# An antibody Fv against a bacterial cupin domain

The target was an (S)-ureidoglycine aminohydrolase cupin domain-containing protein from a Gammaproteobacteria bacterium: MVNNTGFLKTTVNANEYEPFMIGDKQAGEVHWLGTTNSSDLPTFSGLWRCEPMKFDYEFPGDEYIHVLEGSLLIETETENYNLNKGDVVLFHKGIKSVWTIKSSFKKFFVIDNC

The starting binder was an antibody Fv: VH: QVQLQESGPGLVKPSETLSLTCTVSGFLERMDKYHWVRQAPGKGLEWLGVIMIGLKPKYNTPFTSRLTISVDTSKNQFSLKLSSVTAADTAVYYCARTFIFGWEHWGQGTLVTVSS VL: EIVLTQSPDFQSVTPKEKVTITCRASQSVSSNLHWYQQKPDQSPKLLIKHASTLESGIPSRFSGSGSGTDFTLTINSLEAEDAATYYCQQTNSKPYTFGQGTKLEIK

Folding the sequences together gives this model.
Amino acid sequence: MVNNTGFLKTTVNANEYEPFMIGDKQAGEVHWLGTTNSSDLPTFSGLWRCEPMKFDYEFPGDEYIHVLEGSLLIETETENYNLNKGDVVLFHKGIKSVWTIKSSFKKFFVIDNC
Amino acid sequence: QVQLQESGPGLVKPSETLSLTCTVSGFLERMDKYHWVRQAPGKGLEWLGVIMIGLKPKYNTPFTSRLTISVDTSKNQFSLKLSSVTAADTAVYYCARTFIFGWEHWGQGTLVTVSS
Amino acid sequence: EIVLTQSPDFQSVTPKEKVTITCRASQSVSSNLHWYQQKPDQSPKLLIKHASTLESGIPSRFSGSGSGTDFTLTINSLEAEDAATYYCQQTNSKPYTFGQGTKLEIK
């Protein structure tokens, strides 16, 4: 929900999700907290969830991830990263990766400079 | 298969408002960009502006006072209104969608003639 | 505003020739430069995105190169169906801008 009062709230237990698409392929579901444009490039934030699957993902912005549930393997050109519940990480814009969702997964994310 | 389709009157009188709608197959995505571009007869392409869901539109400089771009997520549509038109606004108007992951779709275009 | 200047404005070419079209930006656009083909009475079609990435379904005779301010679209072994107007576009900063176009005709 976009709110002009400077306050936006959701909860990690939110149930209203919409499909998240990469091209014609659905890659999980998203629950948006908000979209802001304090710079020339927008910032997106919300919750994302996904059942086990594998897909390519090039980071469209600087993405902060807080893993709320499950496990995710992110393979990049240089290293592989295993993300588990409680992890907080940052991936920079433009990194090409392959995501493998290992178990029912949920994260809070902020994608900056998109 | 048609992914984007422009619709609206093909003839608009001078000083009136040109109004067009683009209908997108599927649904509108928050991270994608929705553009209007026009092409006057025999001329090149001119970017008019862009909108993203939840953000204010951005307009090409000459149009900031006359152009309104809006989005209606419930109808999977985005729209253009260009006020105070003159013959110089006669053009083919295209809508376009750029996906955050690099894909791009264009409508077929619709000719709008500004004539009394 | 970033001005894109294409060269040449017009070229009459023989099939199977190599064709080179240039686009110069008035300031750096990094790799945020794209190439479009437009045939008469058709909408523009994206050929090359981000300077050098070939769009899906586009024949491999098309290629792009460059970064910063100087960019090139190359058509190796021109075919008759390639007669069209070609535009470069930058998306590095708003307002997005197009080059003036390069019209290719078949001799």

The site comprised target strand residues, including Phe20, Trp32, Phe44 and Ile111, and neighbouring loops, and it faced the three heavy-chain CDRs. Numbering runs sequentially along each chain, and binder residues are marked heavy or light.

Every structure and binding effect described here was computed rather than measured. Each variant was built on and compared with the reference, the best design up to that point.

## The heavy-chain loops

Heavy E104Q removed a charge from CDR-H3, where the glutamate had no lasting contact with the target. The substitution was predicted to leave binding about the same. The glutamine found no partner either, and the reference stood.

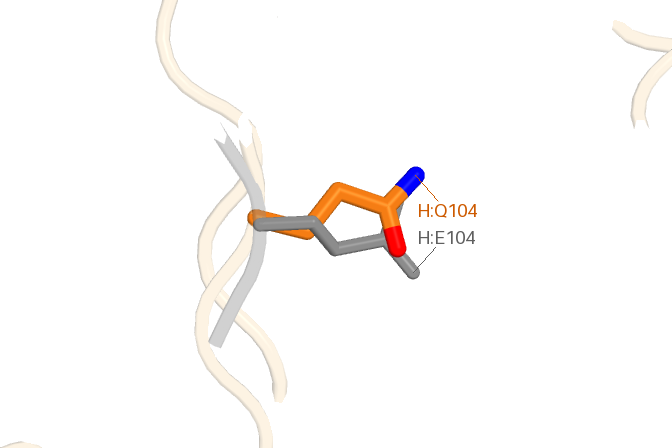
Heavy E104Q is shown with the old side chain gray and the new one orange; target residues, otherwise blue, are too distant to be drawn. Each close-up shows one of several predicted models, with close polar atoms joined by dashes; some don't hold up in repeat predictions, and the text doesn't count them.

Heavy R30F/M31V altered adjacent CDR-H1 residues. The arginine had rested against target Trp32 and Phe44 and hydrogen-bonded to Thr35, while the methionine had touched target Phe20, Trp32, Phe44, Pro60 and Ile111. Predicted binding was much weaker. No reliable bound structure emerged, and this variant alone could not apportion the loss.

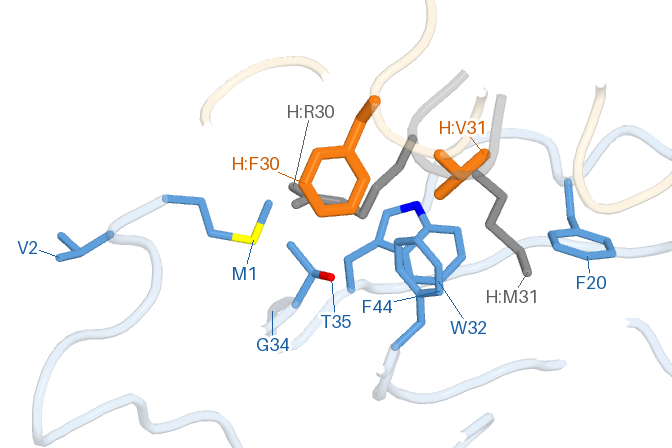
Heavy R30F/M31V is shown with target Phe20, Trp32, Thr35 and Phe44.

Heavy R30F alone replaced the arginine beside target Trp32, Thr35 and Phe44. The modelled complex was likely looser than the reference. The ring touched the same residues but could not hydrogen-bond to target Thr35, a plausible cause. The milder loss suggested that heavy M31V had added to the preceding one.

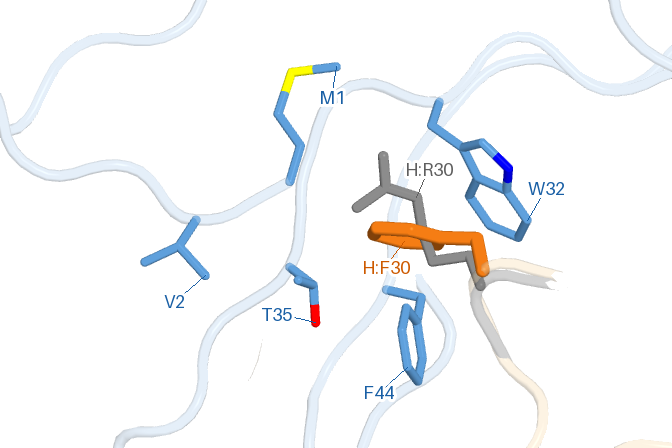
Heavy R30F is shown with target Trp32, Thr35 and Phe44.

Heavy W103E exchanged a CDR-H3 tryptophan lying against target Gly23 for an acid. It made little difference to predicted binding and was not kept. The glutamate made no persistent contact, and heavy Leu55 parted from target Pro42, so neither lost contact appeared essential.

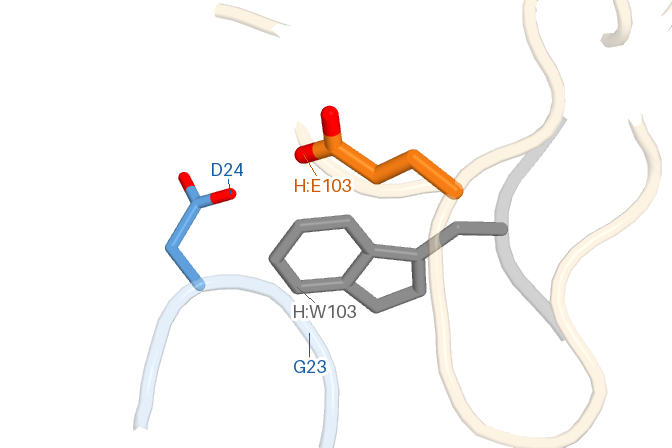
Heavy W103E is shown with target Gly23 and Asp24.

Heavy M52F/L55E changed CDR-H2, where the methionine had touched target Pro42 and Phe44, and the leucine target Thr35, Thr36, Asn37 and Pro42. Computed binding was weaker. The phenylalanine kept the methionine's partners, but the glutamate reached only target Thr35 and Asn37. The binder shifted: light Lys94 gained a backbone hydrogen bond with target Asp40, while heavy Arg30 lost hold of target Thr35 and Phe44. That disturbance may have been the cost, though neither substitution could be singled out.

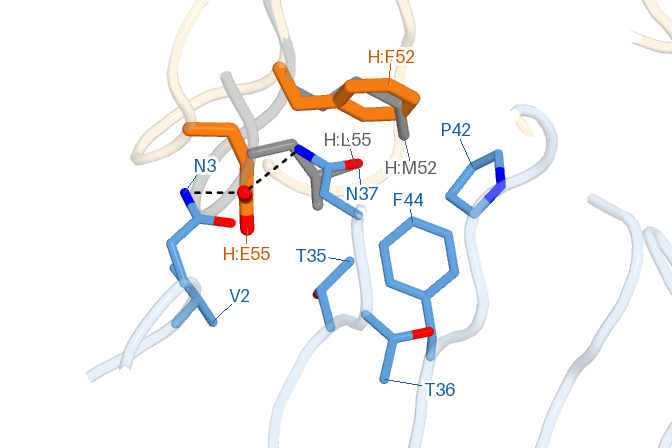
Heavy M52F/L55E is shown with target Thr35, Asn37, Pro42 and Phe44.

## The surface around target Trp32 and Phe44

Heavy M31K replaced the methionine nestled among target Phe20, Trp32, Phe44, Pro60 and Ile111. The complex was predicted to be looser. The binder could not be placed with confidence, but a charged amine would probably be poorly solvated in such nonpolar surroundings.

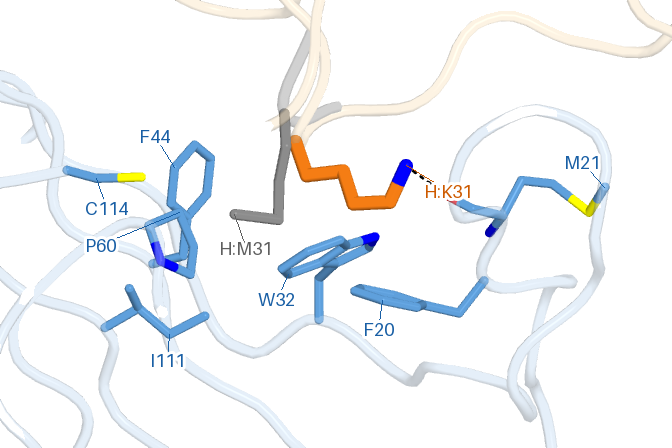
Heavy M31K is shown with target Phe20, Trp32, Phe44, Pro60 and Ile111.

Heavy R30L put a branched hydrocarbon where arginine had met target Trp32, Thr35 and Phe44. It hurt predicted binding. Leucine retained the aromatic contacts without the hydrogen bond, the binder moved, and heavy Met31 lost target Phe20. Hydrophobic contact alone seemed insufficient.

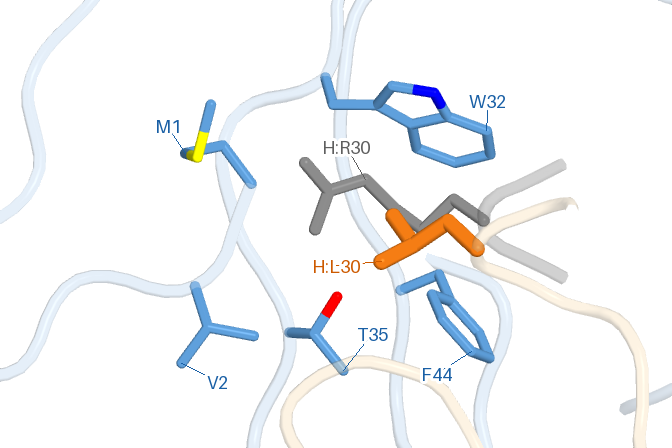
Heavy R30L is shown with target Trp32, Thr35 and Phe44.

Heavy R30A cut the same arginine to a methyl group, removing the atoms that reached toward target Trp32, Thr35 and Phe44. Binding was computed to be far weaker. No dependable arrangement was found; presumably both the packing and the hydrogen bond were forfeited.

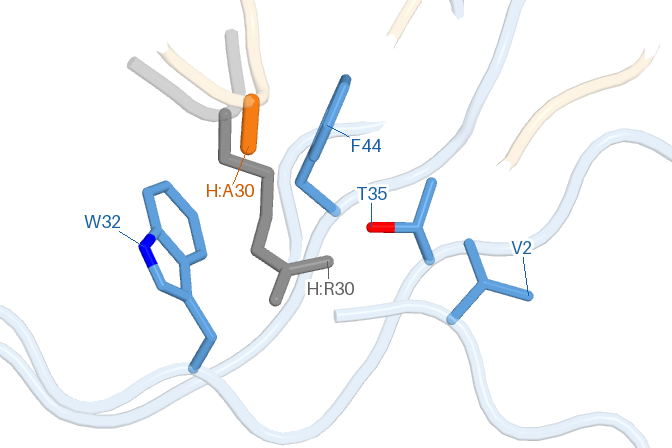
Heavy R30A is shown with target Trp32, Thr35 and Phe44.

Heavy R30Q offered a neutral amide in place of the arginine bonded to target Thr35. The modelled complex was likely looser. Its geometry remained uncertain, but the result suggested that polarity could not substitute for arginine's reach and flat, charged guanidinium group.

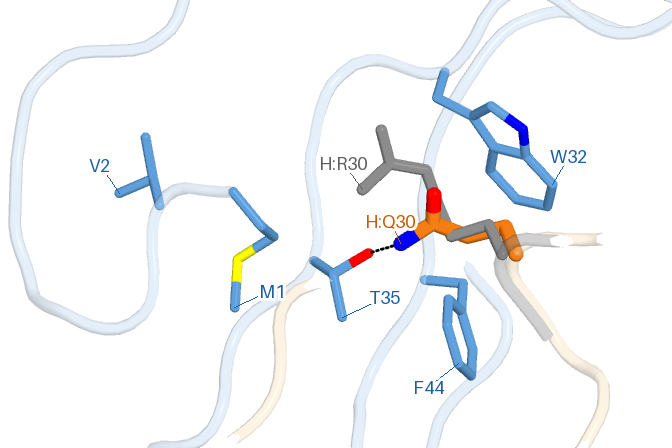
Heavy R30Q is shown with target Trp32, Thr35 and Phe44.

## The aromatic patch and its flanks

Heavy L55F enlarged the leucine lying along target Thr35, Thr36, Asn37 and Pro42. The substitution was predicted to impair binding. Phenylalanine kept those neighbours, but heavy Arg30 lost its hydrogen bond to target Thr35, pointing to an indirect penalty.

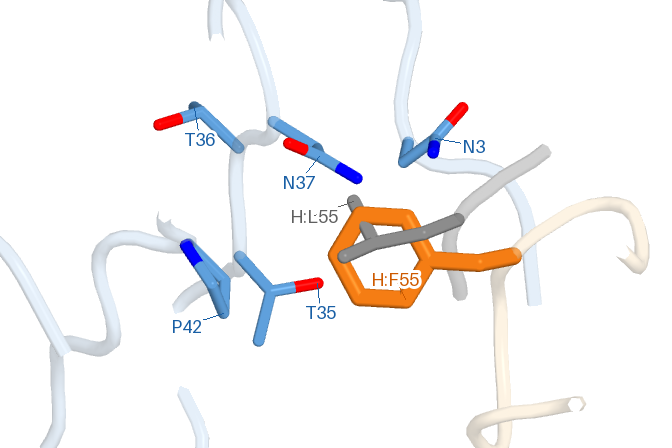
Heavy L55F is shown with target Thr35, Thr36, Asn37 and Pro42.

Heavy F101V removed a CDR-H3 ring that had touched target Phe20, Ile22, Tyr57 and Pro60. Predicted binding was about the same, and the reference stayed. Valine reached only target Tyr57, but the binder shifted, bringing heavy Val2 against target Asp24 and light Thr53 into a hydrogen bond with target Lys96. These gains may have offset the lost packing.

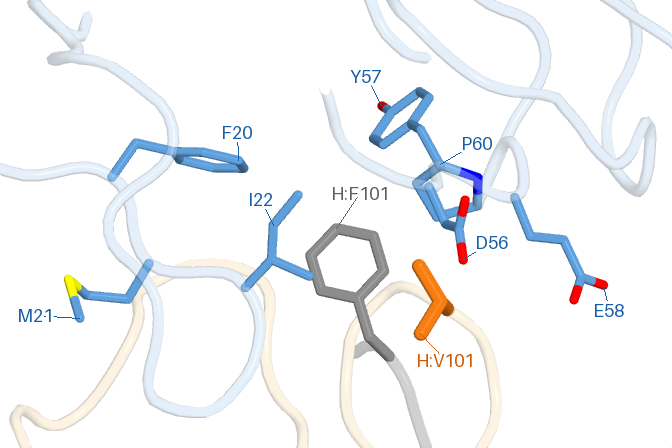
Heavy F101V is shown with target Phe20, Ile22, Tyr57 and Pro60.

Heavy M31F set a rigid ring where methionine had fitted among target Phe20, Trp32, Phe44, Pro60 and Ile111. The complex was expected to be much looser. No trustworthy structure resulted. Together with the lysine variant, this suggested that the position needed a slender, flexible shape as well as nonpolar character.

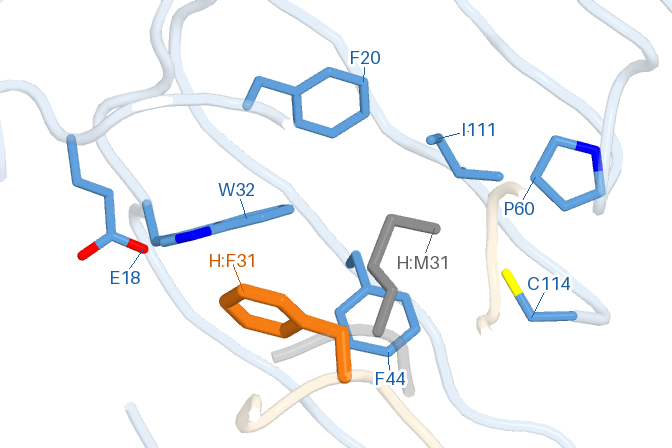
Heavy M31F is shown with target Phe20, Trp32, Phe44 and Ile111.

Heavy R30P introduced proline for the arginine spanning target Trp32, Thr35 and Phe44. It weakened computed binding. Proline touched only target Trp32, and the binder moved so that light Lys94 met target Asp40. That contact apparently did not repay the loss of the long side chain.

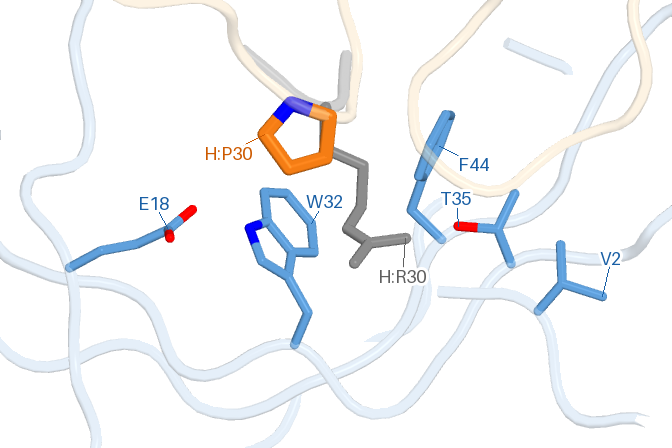
Heavy R30P is shown with target Trp32, Thr35 and Phe44.

Heavy L55N substituted a polar residue of similar size for the leucine on target Thr35, Thr36, Asn37 and Pro42. Predicted binding was weaker. Asparagine kept only target Asn37, and the bond from heavy Arg30 to target Thr35 disappeared, as it had in every variant replacing this leucine. The leucine's fit may therefore have supported that bond.

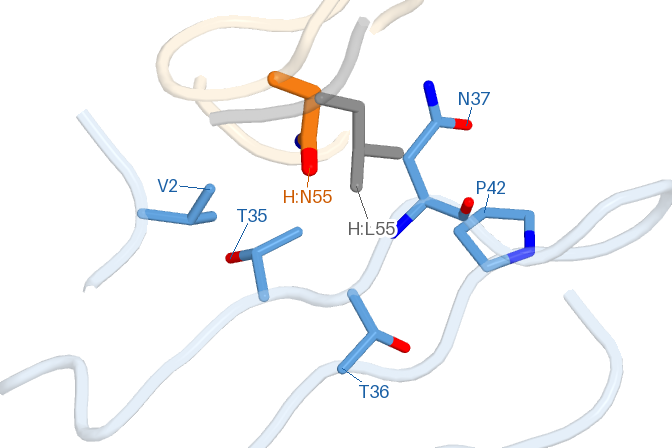
Heavy L55N is shown with target Thr35, Thr36, Asn37 and Pro42.

## The target segment from Glu18 to Gly23

Heavy E29Q neutralized a CDR-H1 glutamate that touched target Met21 and lay near target Glu18. The modelled complex was likely tighter, and the variant became the reference. Glutamine contacted target Phe20 and Met21 and hydrogen-bonded to the latter's backbone, while heavy Phe101 traded target Phe20 for Glu58. The amide probably helped both by relieving repulsion between like charges and by supplying a hydrogen-bond donor.

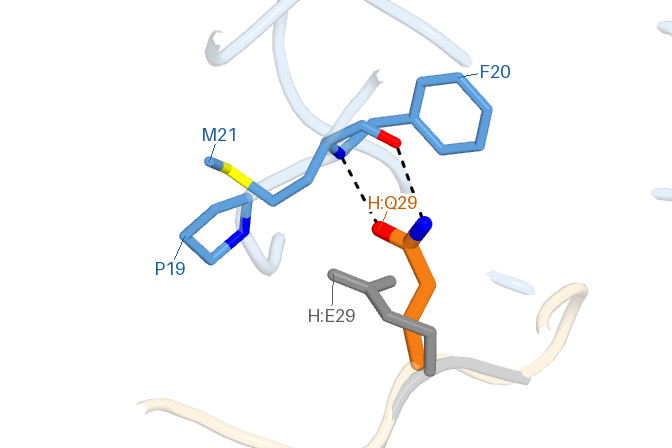
Heavy E29Q is shown with target Pro19, Phe20 and Met21.

Heavy F99M replaced a CDR-H3 ring that rested on target Ile22 and Gly23. It helped predicted binding and was carried forward with heavy E29Q. Methionine kept those contacts and added target Met21, and heavy Trp103 reached target Ile22. A flexible chain may have followed this edge more closely than the ring could.

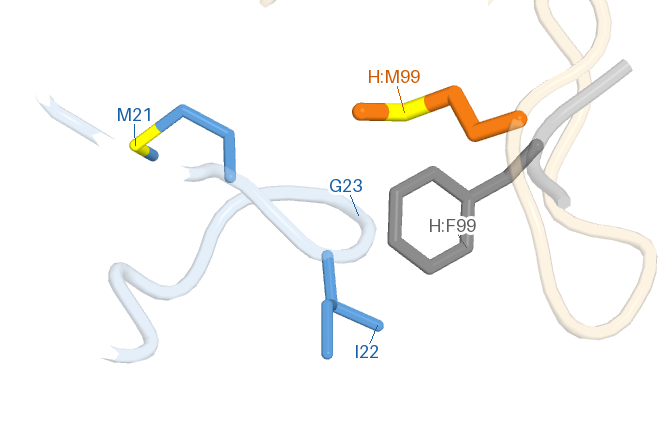
Heavy F99M is shown with target Met21, Ile22 and Gly23.

## The target's amino terminus and the central patch

Heavy G54D/E104Q changed a CDR-H2 glycine that only grazed target Met1, together with the glutamate that lacked a regular partner. Computed binding was stronger, and both substitutions entered the reference. Heavy Asp54 formed a main-chain hydrogen bond with the backbone of target Val2, while heavy Gln104 remained unengaged. Target Asp24 gained hydrogen bonds from heavy Gln1, heavy His105 and the backbone of heavy Val2.

These new bonds plausibly accounted for the gain, although they did not explain why an aspartate side chain should suit. Heavy E104Q had been neutral on the starting design, which hinted at heavy G54D, but that substitution was never examined alone.

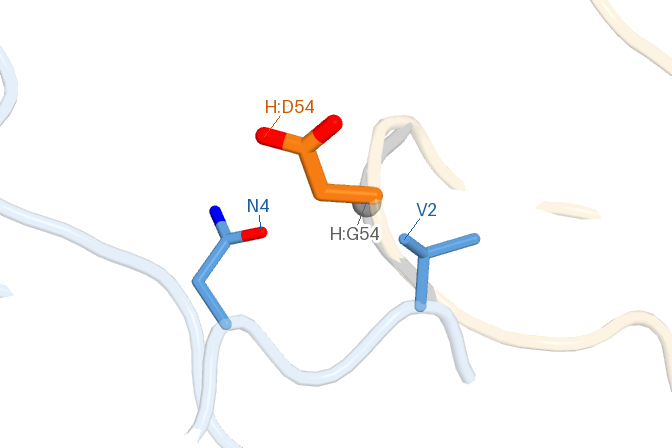
Heavy G54D is shown with target Val2 and Asn4.

Heavy R30K/I100V made conservative exchanges of the arginine on target Trp32, Thr35 and Phe44 and the isoleucine on target Phe20, Ile22 and Pro60. The complex was predicted to be looser, and the pair was not kept. Lysine preserved the aromatic contacts but not the bond to target Thr35, and valine touched only target Pro60. Heavy Phe101 gained target Phe20 and Pro60 and a backbone bond with target Gly23. However, heavy Gln1 and Val2 lost their bonds to target Asp24, and heavy Gln29 lost target Phe20. Either substitution, or both, could have been responsible.

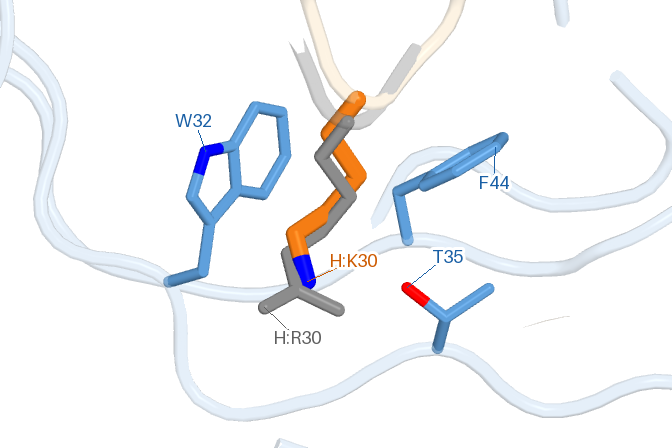
Heavy R30K is shown with target Trp32, Thr35 and Phe44.

## The interface as a whole

The best design carried heavy E29Q/G54D/F99M/E104Q and had a confidently modelled interface. It was predicted to bind far better than the starting Fv.

Its sequence was: VH: QVQLQESGPGLVKPSETLSLTCTVSGFLQRMDKYHWVRQAPGKGLEWLGVIMIDLKPKYNTPFTSRLTISVDTSKNQFSLKLSSVTAADTAVYYCARTMIFGWQHWGQGTLVTVSS VL: EIVLTQSPDFQSVTPKEKVTITCRASQSVSSNLHWYQQKPDQSPKLLIKHASTLESGIPSRFSGSGSGTDFTLTINSLEAEDAATYYCQQTNSKPYTFGQGTKLEIK

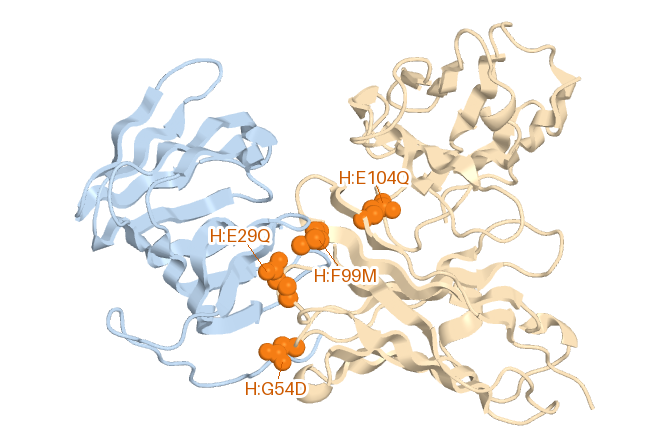
The final complex is shown with the target pale blue, the binder pale orange and the side chains that differ from the start as orange spheres.

The predictions favored an interface centred on heavy Arg30 and Met31: a long side chain that could lie against target Trp32 and Phe44 while bonding to Thr35, beside a flexible, nonpolar one within the aromatic patch. Leucine suited heavy position 55, apparently supporting the arginine. Along target Phe20 to Gly23, they favored a neutral amide at heavy 29 and methionine at heavy 99. Heavy Asp54 and Gln104 were favored as a pair, accompanied by hydrogen bonds to target Val2 and Asp24. Heavy positions 101 and 103 each tolerated the smaller residue tried in the starting design.

The predictions argued against replacing heavy Arg30, placing a positive charge or a ring at heavy 31, using an aromatic or polar residue at heavy 55, and leaving an acid at heavy 29 beside target Glu18.